Designing a minibinder for a HEPN domain-containing protein from Alphaproteobacteria

Target sequence: MAEAYNQSALRHYFDSEKLADLGRFDNAGHLIGFAAECALKHAFAIMEPVNSPRVHLPDLANALLKHVKSRNSQETALRNLLAQTKGGFFDDWRVAARYEIDGLVDQATYRKWRGLAQRAIGAAGLRP

Starting binder sequence: NDNLTPEERTTEIVYRQVLGFGELVKRDEPGISDAELRAEMEDFAGDNLTPTQRAGFEKAFEEAR

This is the structural model for those sequences.
Amino acid sequence: MAEAYNQSALRHYFDSEKLADLGRFDNAGHLIGFAAECALKHAFAIMEPVNSPRVHLPDLANALLKHVKSRNSQETALRNLLAQTKGGFFDDWRVAARYEIDGLVDQATYRKWRGLAQRAIGAAGLRP
Amino acid sequence: NDNLTPEERTTEIVYRQVLGFGELVKRDEPGISDAELRAEMEDFAGDNLTPTQRAGFEKAFEEAR
Repeated sequence: MAEAYNQSALRHYFDSEKLADLGRFDNAGHLIGFAAECALKHAFAIMEPVNSPRVHLPDLANALLKHVKSRNSQETALRNLLAQTKGGFFDDWRVAARYEIDGLVDQATYRKWRGLAQRAIGAAGLRP
Repeated sequence: NDNLTPEERTTEIVYRQVLGFGELVKRDEPGISDAELRAEMEDFAGDNLTPTQRAGFEKAFEEAR
């Protein structure tokens, strides 16, 4: 049965933007990380016959980099994204942050993550 | 029903990827200049586009701007 990562990636992205418009950056930041994660899982499912790694960002990015070989434009864009992101792809994002106090994510951090999520969505071949 | 060659398929993928990325950038920063948008899309697409892939990029840029 096919995973719905393509729909989930876009939904999380747009919901995160609604929360960010309201200044709710902790929750917006949480959703934008899931958007990027879903986009990466969708891209990986297209490229490989096996299931994606069962880990969250940032570990997911490192695990996927081991599998990407730049055989075509989709793989090249994904590899460039995962290998060349300064400071690592979502290295400062954690799934457990949803249990932490408010105010940990500011607008600048959200915008940084949003930019990375935009790239993951593009690399996955998705369109808004 | 498209019978695309391997090169044509790669070009379609570049076009789709770059357009999707550019559309998100433009949506989130509607006042972005054409030069800044192109720079973001160029950085995303990388350095090693074939001439056919470059054409796909340019089509995507014209549609996203």

All structures and effects on binding described here are computed predictions, not measurements.

1. Q: What do E23D, R27I and D28Y do in helix 1 of the starting binder? A: They are predicted to be very damaging. Glu23 and Asp28 originally form salt bridges with the target's Arg127 and Arg114, and Arg27 rests on its Phe14. The mutant has no reliable placement. A shorter acid, a lost positive charge or a bulky ring could each be responsible. The starting binder remains the working design.

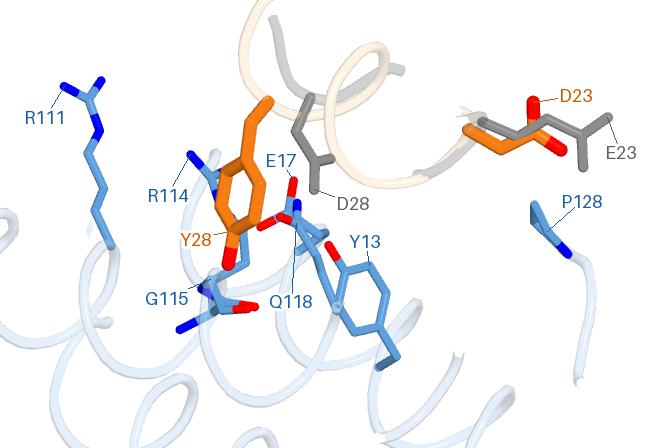
D28Y and E23D overlaid on the earlier pose near target Arg114, Gln118 and Pro128, with old side chains gray, new ones orange and target residues blue. Dashes in these pictures mark polar contacts in a single prediction; the description keeps to bonds found in a majority of the models.

2. Q: How does the binder fare with Q17N and D28A, both in helix 1? A: It outperforms the start in silico and becomes the working design. Asn17 keeps only the target's Gly122 among the former partners of Gln17. Ala28 still touches target Arg114, giving up the salt bridge and the hydrogen bonds to target Tyr13 and Gln118. Removing an acid from beside the target's Glu17 may relieve repulsion, though neither mutation is tested alone.

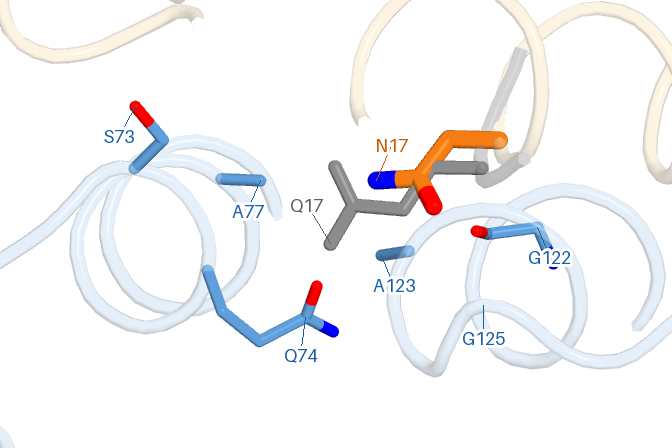
Q17N beside target Gln74, Gly122 and Ala123.

3. Q: What follows from G20M and R27I in helix 1? A: The modelled interface deteriorates sharply, and no dependable pose emerges. Gly20 lies just against target Leu126, Arg127 and Pro128, where methionine may not fit. Isoleucine also cannot make the salt bridge that Arg27 now forms with target Glu17.

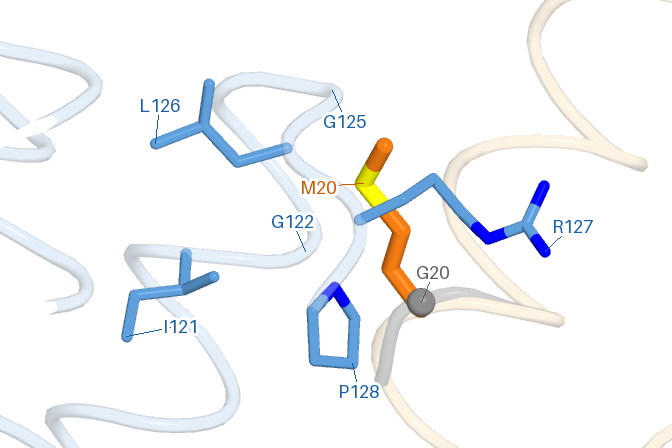
G20M overlaid on the earlier pose near target Leu126, Arg127 and Pro128.

4. Q: What is the effect of F61W in helix 3? A: The design is far less likely to bind, by the model. Phe61 has no consistent contact with the target, so contacts do not explain why the mutant lacks a credible pose. The larger ring might disturb the binder's own packing.

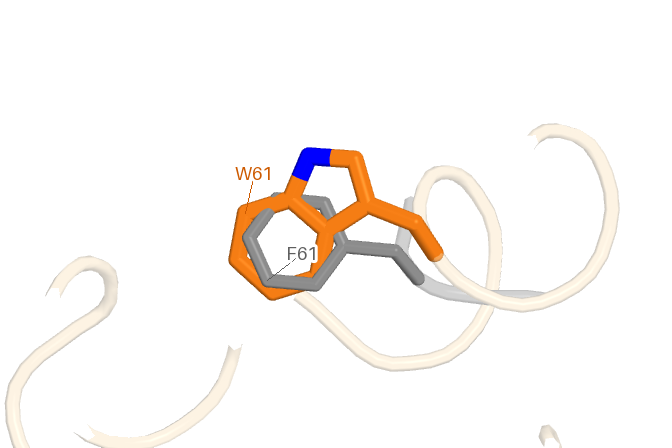
F61W overlaid on the earlier pose, with no target residue close enough to draw.

5. Q: How do R16E, L24V and R27I affect helix 1? A: Together they are predicted to be very harmful, leaving the binder's position uncertain. In the working design, Arg16 hydrogen-bonds to target Gln74, and Leu24 nestles among target Tyr13, Phe14, Gln118, Ile121 and Pro128. Valine may be too short for this largely hydrophobic pocket, but the loss of both arginines clouds that inference.

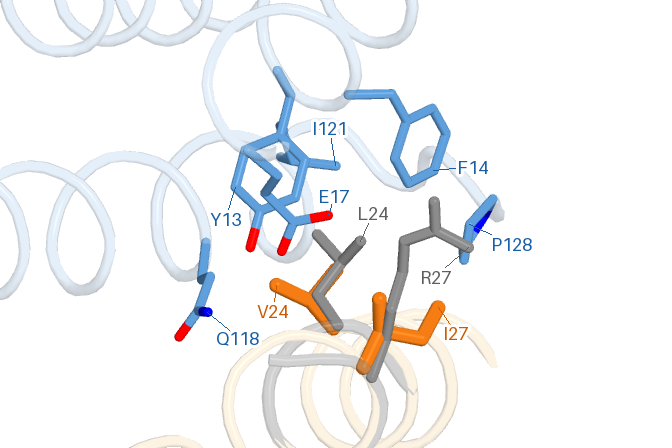
L24V and R27I overlaid on the earlier pose near target Tyr13, Phe14, Glu17 and Ile121.

6. Q: What happens with N17F and F21A in helix 1? A: The design underperforms badly in silico and has no settled pose. Asn17 sits against the target's Gly122, where a ring may crowd the backbone. Alanine, meanwhile, removes the broad surface that Phe21 lays against target Gln118 and Arg119. Either could account for the result.

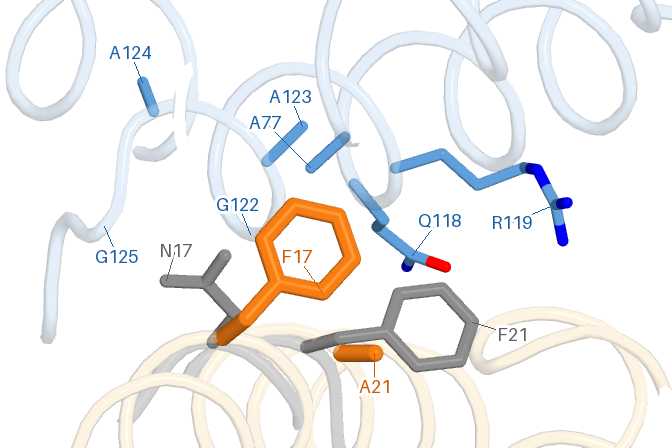
N17F and F21A overlaid on the earlier pose near target Gln118, Arg119 and Gly122.

7. Q: What comes of L24I and R27F in helix 1? A: Binding is predicted to be much less likely, and the model cannot place the mutant reliably. Isoleucine matches leucine in size but branches nearer the backbone, which may suit the pocket at target Tyr13 and Ile121 poorly. Phenylalanine could in principle meet target Phe14, but cannot pair with target Glu17 as Arg27 does.

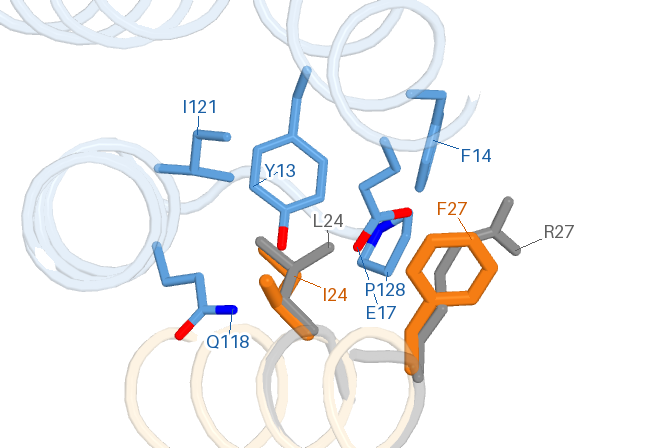
L24I and R27F overlaid on the earlier pose near target Tyr13, Phe14 and Glu17.

8. Q: What does Q53E do in helix 3? A: This lone mutation is predicted to be highly damaging, with no trustworthy pose. Gln53 hydrogen-bonds to target Ser73 in the starting binder but has no lasting contact in the working design. The contacts leave the cost of the added charge unexplained.

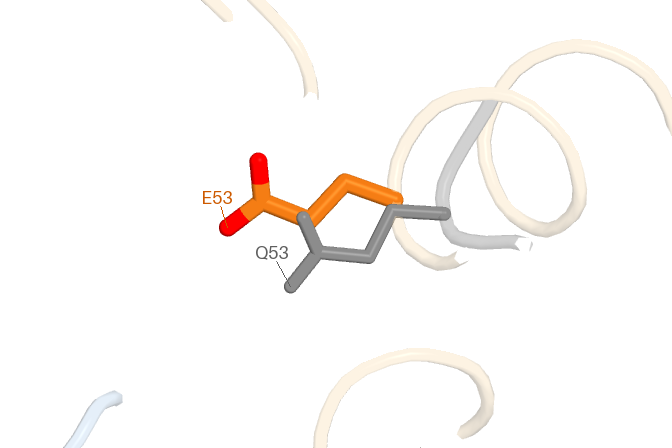
Q53E overlaid on the earlier pose, with no target residue close enough to draw.

9. Q: How does R16G in helix 1 compare? A: It is predicted to be advantageous and joins the working design. Arg16 hydrogen-bonds to target Gln74 and lies against Gly125, whereas glycine only grazes the target's Arg127. Those arginine contacts appear dispensable. Removing the side chain might let the helix settle against the target's terminal loop, but the contacts alone do not explain the gain.

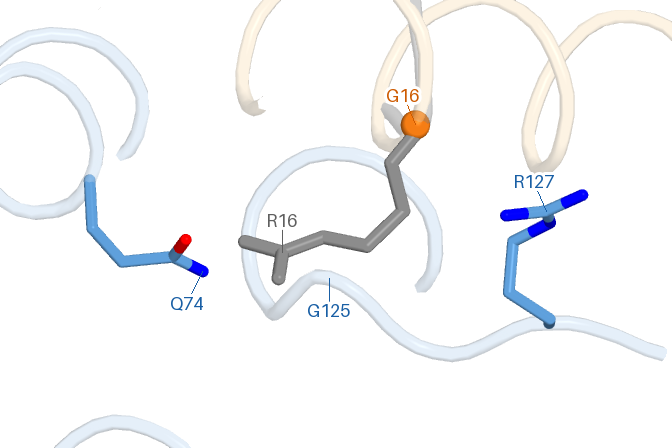
R16G near target Gln74, Gly125 and Arg127.

10. Q: What results from E29A in a loop and F44L in helix 2? A: The modelled interface deteriorates markedly. Ala29 loses the faint contact of Glu29 with target Arg114, while Leu44 meets target Arg119 and Gly122 just as Phe44 does. A flat ring may cover that patch better, although the lost acid could also matter.

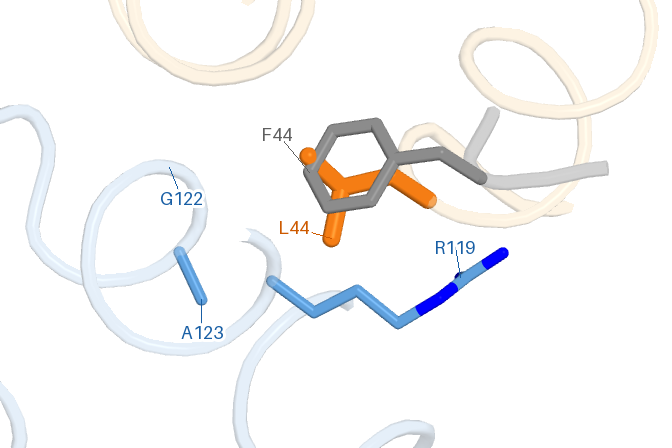
F44L beside target Arg119, Gly122 and Ala123.

11. Q: What about F21L in helix 1 with E40Q and D43L in helix 2? A: The design falls far behind in silico. Leu21 retains target Gln118 and Arg119 as neighbours. Gln40 loses a marginal contact with that arginine, and Leu43 merely leans on it where Asp43 forms a salt bridge. Stripping two acids and a ring from around a positive residue plausibly explains the decline.

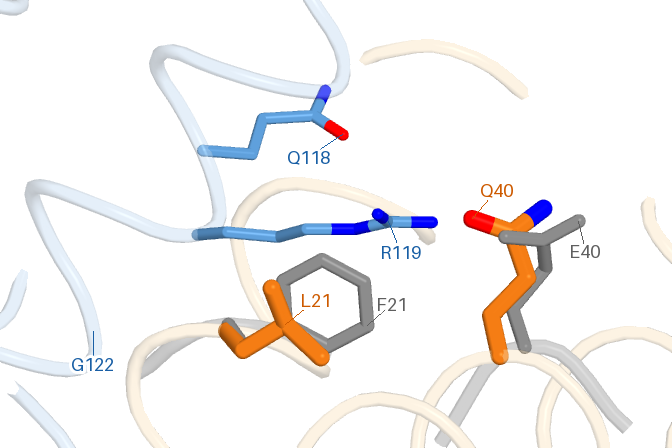
F21L and E40Q near target Gln118, Arg119 and Gly122.

12. Q: How do G16K and E23L in helix 1 fare? A: They are predicted to be tolerated, with no clear gain, so the working design stays unchanged. Lys16 brushes target Gly125 instead of Arg127, and Leu23 rests on target Pro128 as Glu23 does. The binder's Glu63 gains a salt bridge with target Arg127. Position 23 seems not to require an acid.

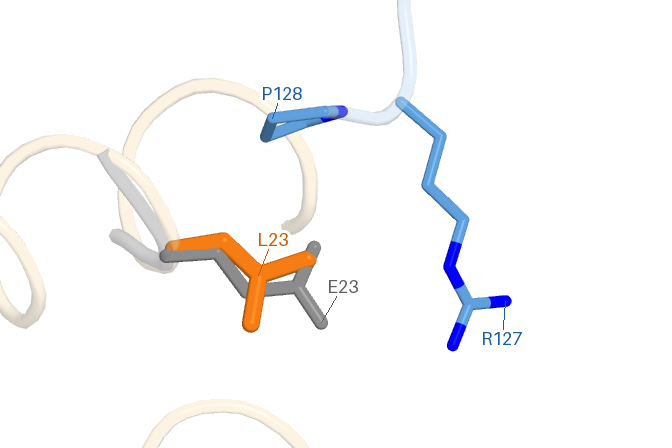
E23L beside target Arg127 and Pro128.

13. Q: What follows from V25Y in helix 1 and F44W in helix 2? A: By the model, the design is much less likely to bind. Tyr25, like valine, only skims target Gln118. Trp44 adds target Ala123 to the existing contacts with Arg119 and Gly122. The extra contact evidently does not compensate, and either larger ring might strain the packing.

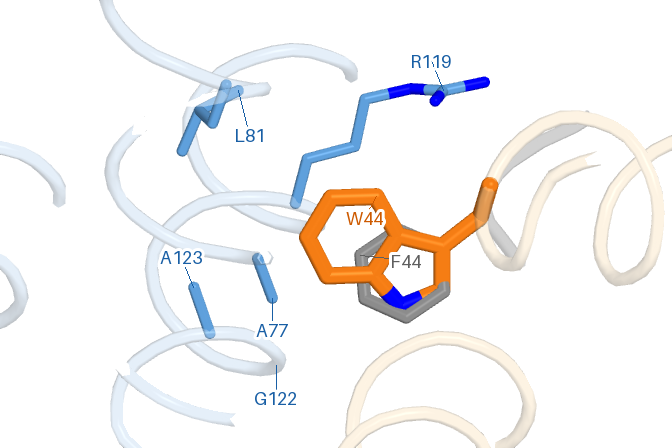
F44W near target Arg119, Gly122 and Ala123.

14. Q: What is the effect of L24Y in helix 1? A: It is predicted to be severely harmful, and no convincing pose remains. Because the mutation stands alone, position 24 is directly implicated. The pocket formed by target Tyr13, Phe14, Gln118, Ile121 and Pro128 probably fits leucine closely and cannot accommodate a long ring with a polar tip.

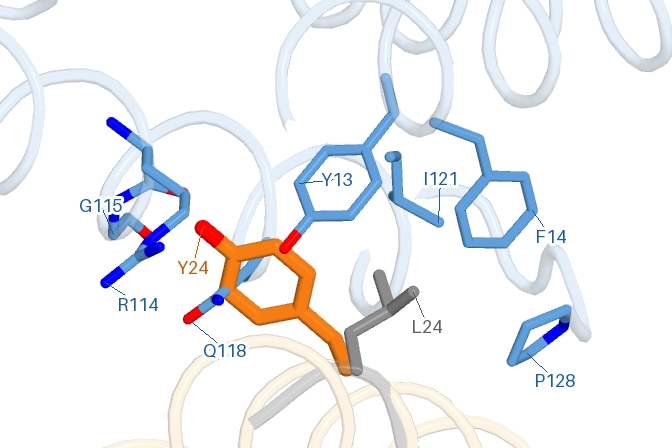
L24Y overlaid on the earlier pose near target Tyr13, Phe14, Gln118 and Ile121.

15. Q: What do I13V, F21Y and E23L do in helix 1? A: The modelled interface improves, and all three enter the working design. Val13 sits against target Ser73 and Gln74, which isoleucine only grazes. Tyr21 keeps a ring on target Gln118 and Arg119, adding a hydroxyl that may suit these polar neighbours. Leu23 offers a nonpolar surface to target Pro128, and the binder's Asn17 now reaches target Ala123. A snugger fit is plausible, but no single mutation can be credited.

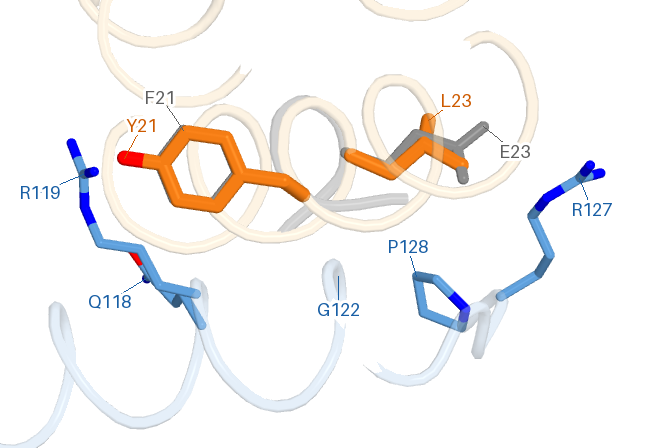
F21Y and E23L near target Gln118, Arg119, Arg127 and Pro128.

16. Q: What happens with E12Q in helix 1, N48Y in a loop and Q53E in helix 3? A: The design underperforms by a wide margin in silico. None of these positions touches the target consistently, before or after, yet the binder shifts and its Leu19 loses contact with target Arg127. The effect seems indirect, and Q53E, predicted to be damaging alone, may contribute.

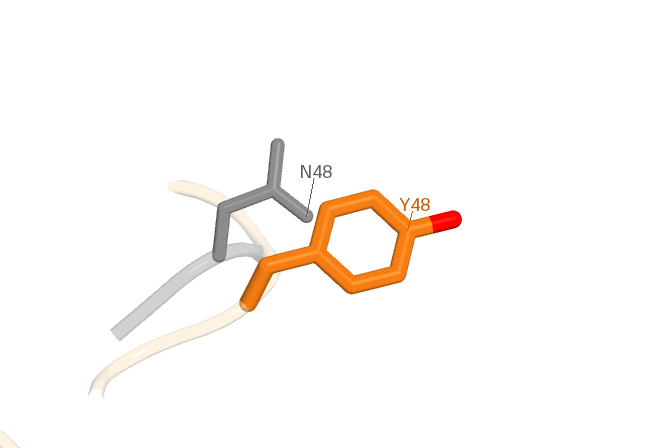
N48Y with the old binder overlaid on the new pose and no target residue close enough to draw.

17. Q: How do V25A and R27Q in helix 1 compare? A: The pair is predicted to be very damaging, with no reliable pose. Val25 has only slight contact with target Gln118, whereas Arg27 lies on target Phe14 and pairs with its Glu17. Neutral glutamine cannot keep that salt bridge, a likely cause, though V25A may share the blame.

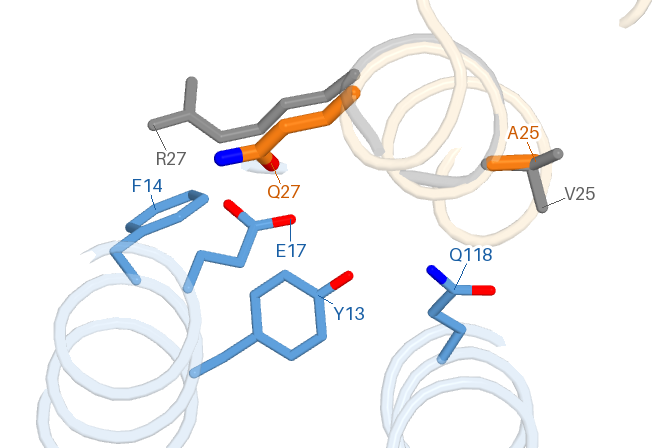
R27Q and V25A overlaid on the earlier pose near target Phe14, Glu17 and Gln118.

The best overall is design 15, which carries I13V, R16G, Q17N, F21Y, E23L and D28A. It far outperforms the starting binder in silico, and its interface is predicted with confidence.

Final binder sequence: NDNLTPEERTTEVVYGNVLGYGLLVKRAEPGISDAELRAEMEDFAGDNLTPTQRAGFEKAFEEAR

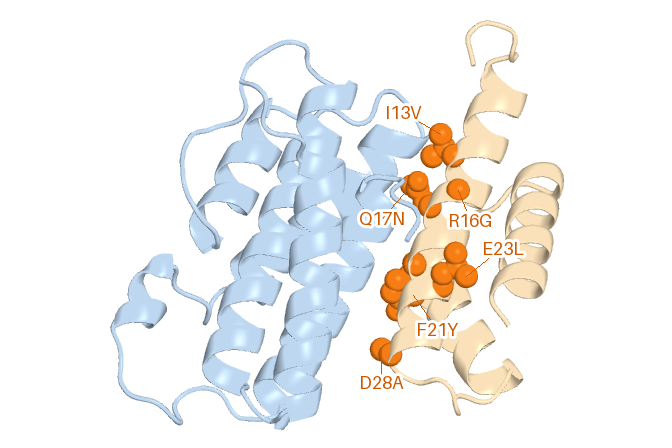
The final complex, with the target pale blue, the binder pale orange and side chains that differ from the start as orange spheres.

For this target, the predictions favor a binder anchored through helix 1. Leucine at 24 fills the pocket around target Tyr13, Phe14 and Ile121, and arginine at 27 pairs with target Glu17. Every design replacing either fares much worse in the model, although Arg27 is never changed alone. Around target Arg119, the predictions favor aromatic rings at binder positions 21 and 44, tyrosine and phenylalanine respectively, with acids at 40 and 43.

Elsewhere, the favored binder residues are small or nonpolar: Val13 against target Ser73 and Gln74, Asn17 against Gly122, and Ala28 against Arg114. Along the target's terminal loop, the binder's Gly16 makes a backbone hydrogen bond to Arg127, Leu19 rests on that arginine, and Leu23 covers Pro128.

The predictions argue against tyrosine at 24 and, less directly, against bulk at 17, 20 and 28 or resizing Phe44. They also disfavor Q53E and F61W, even though those positions make no steady contact with the target.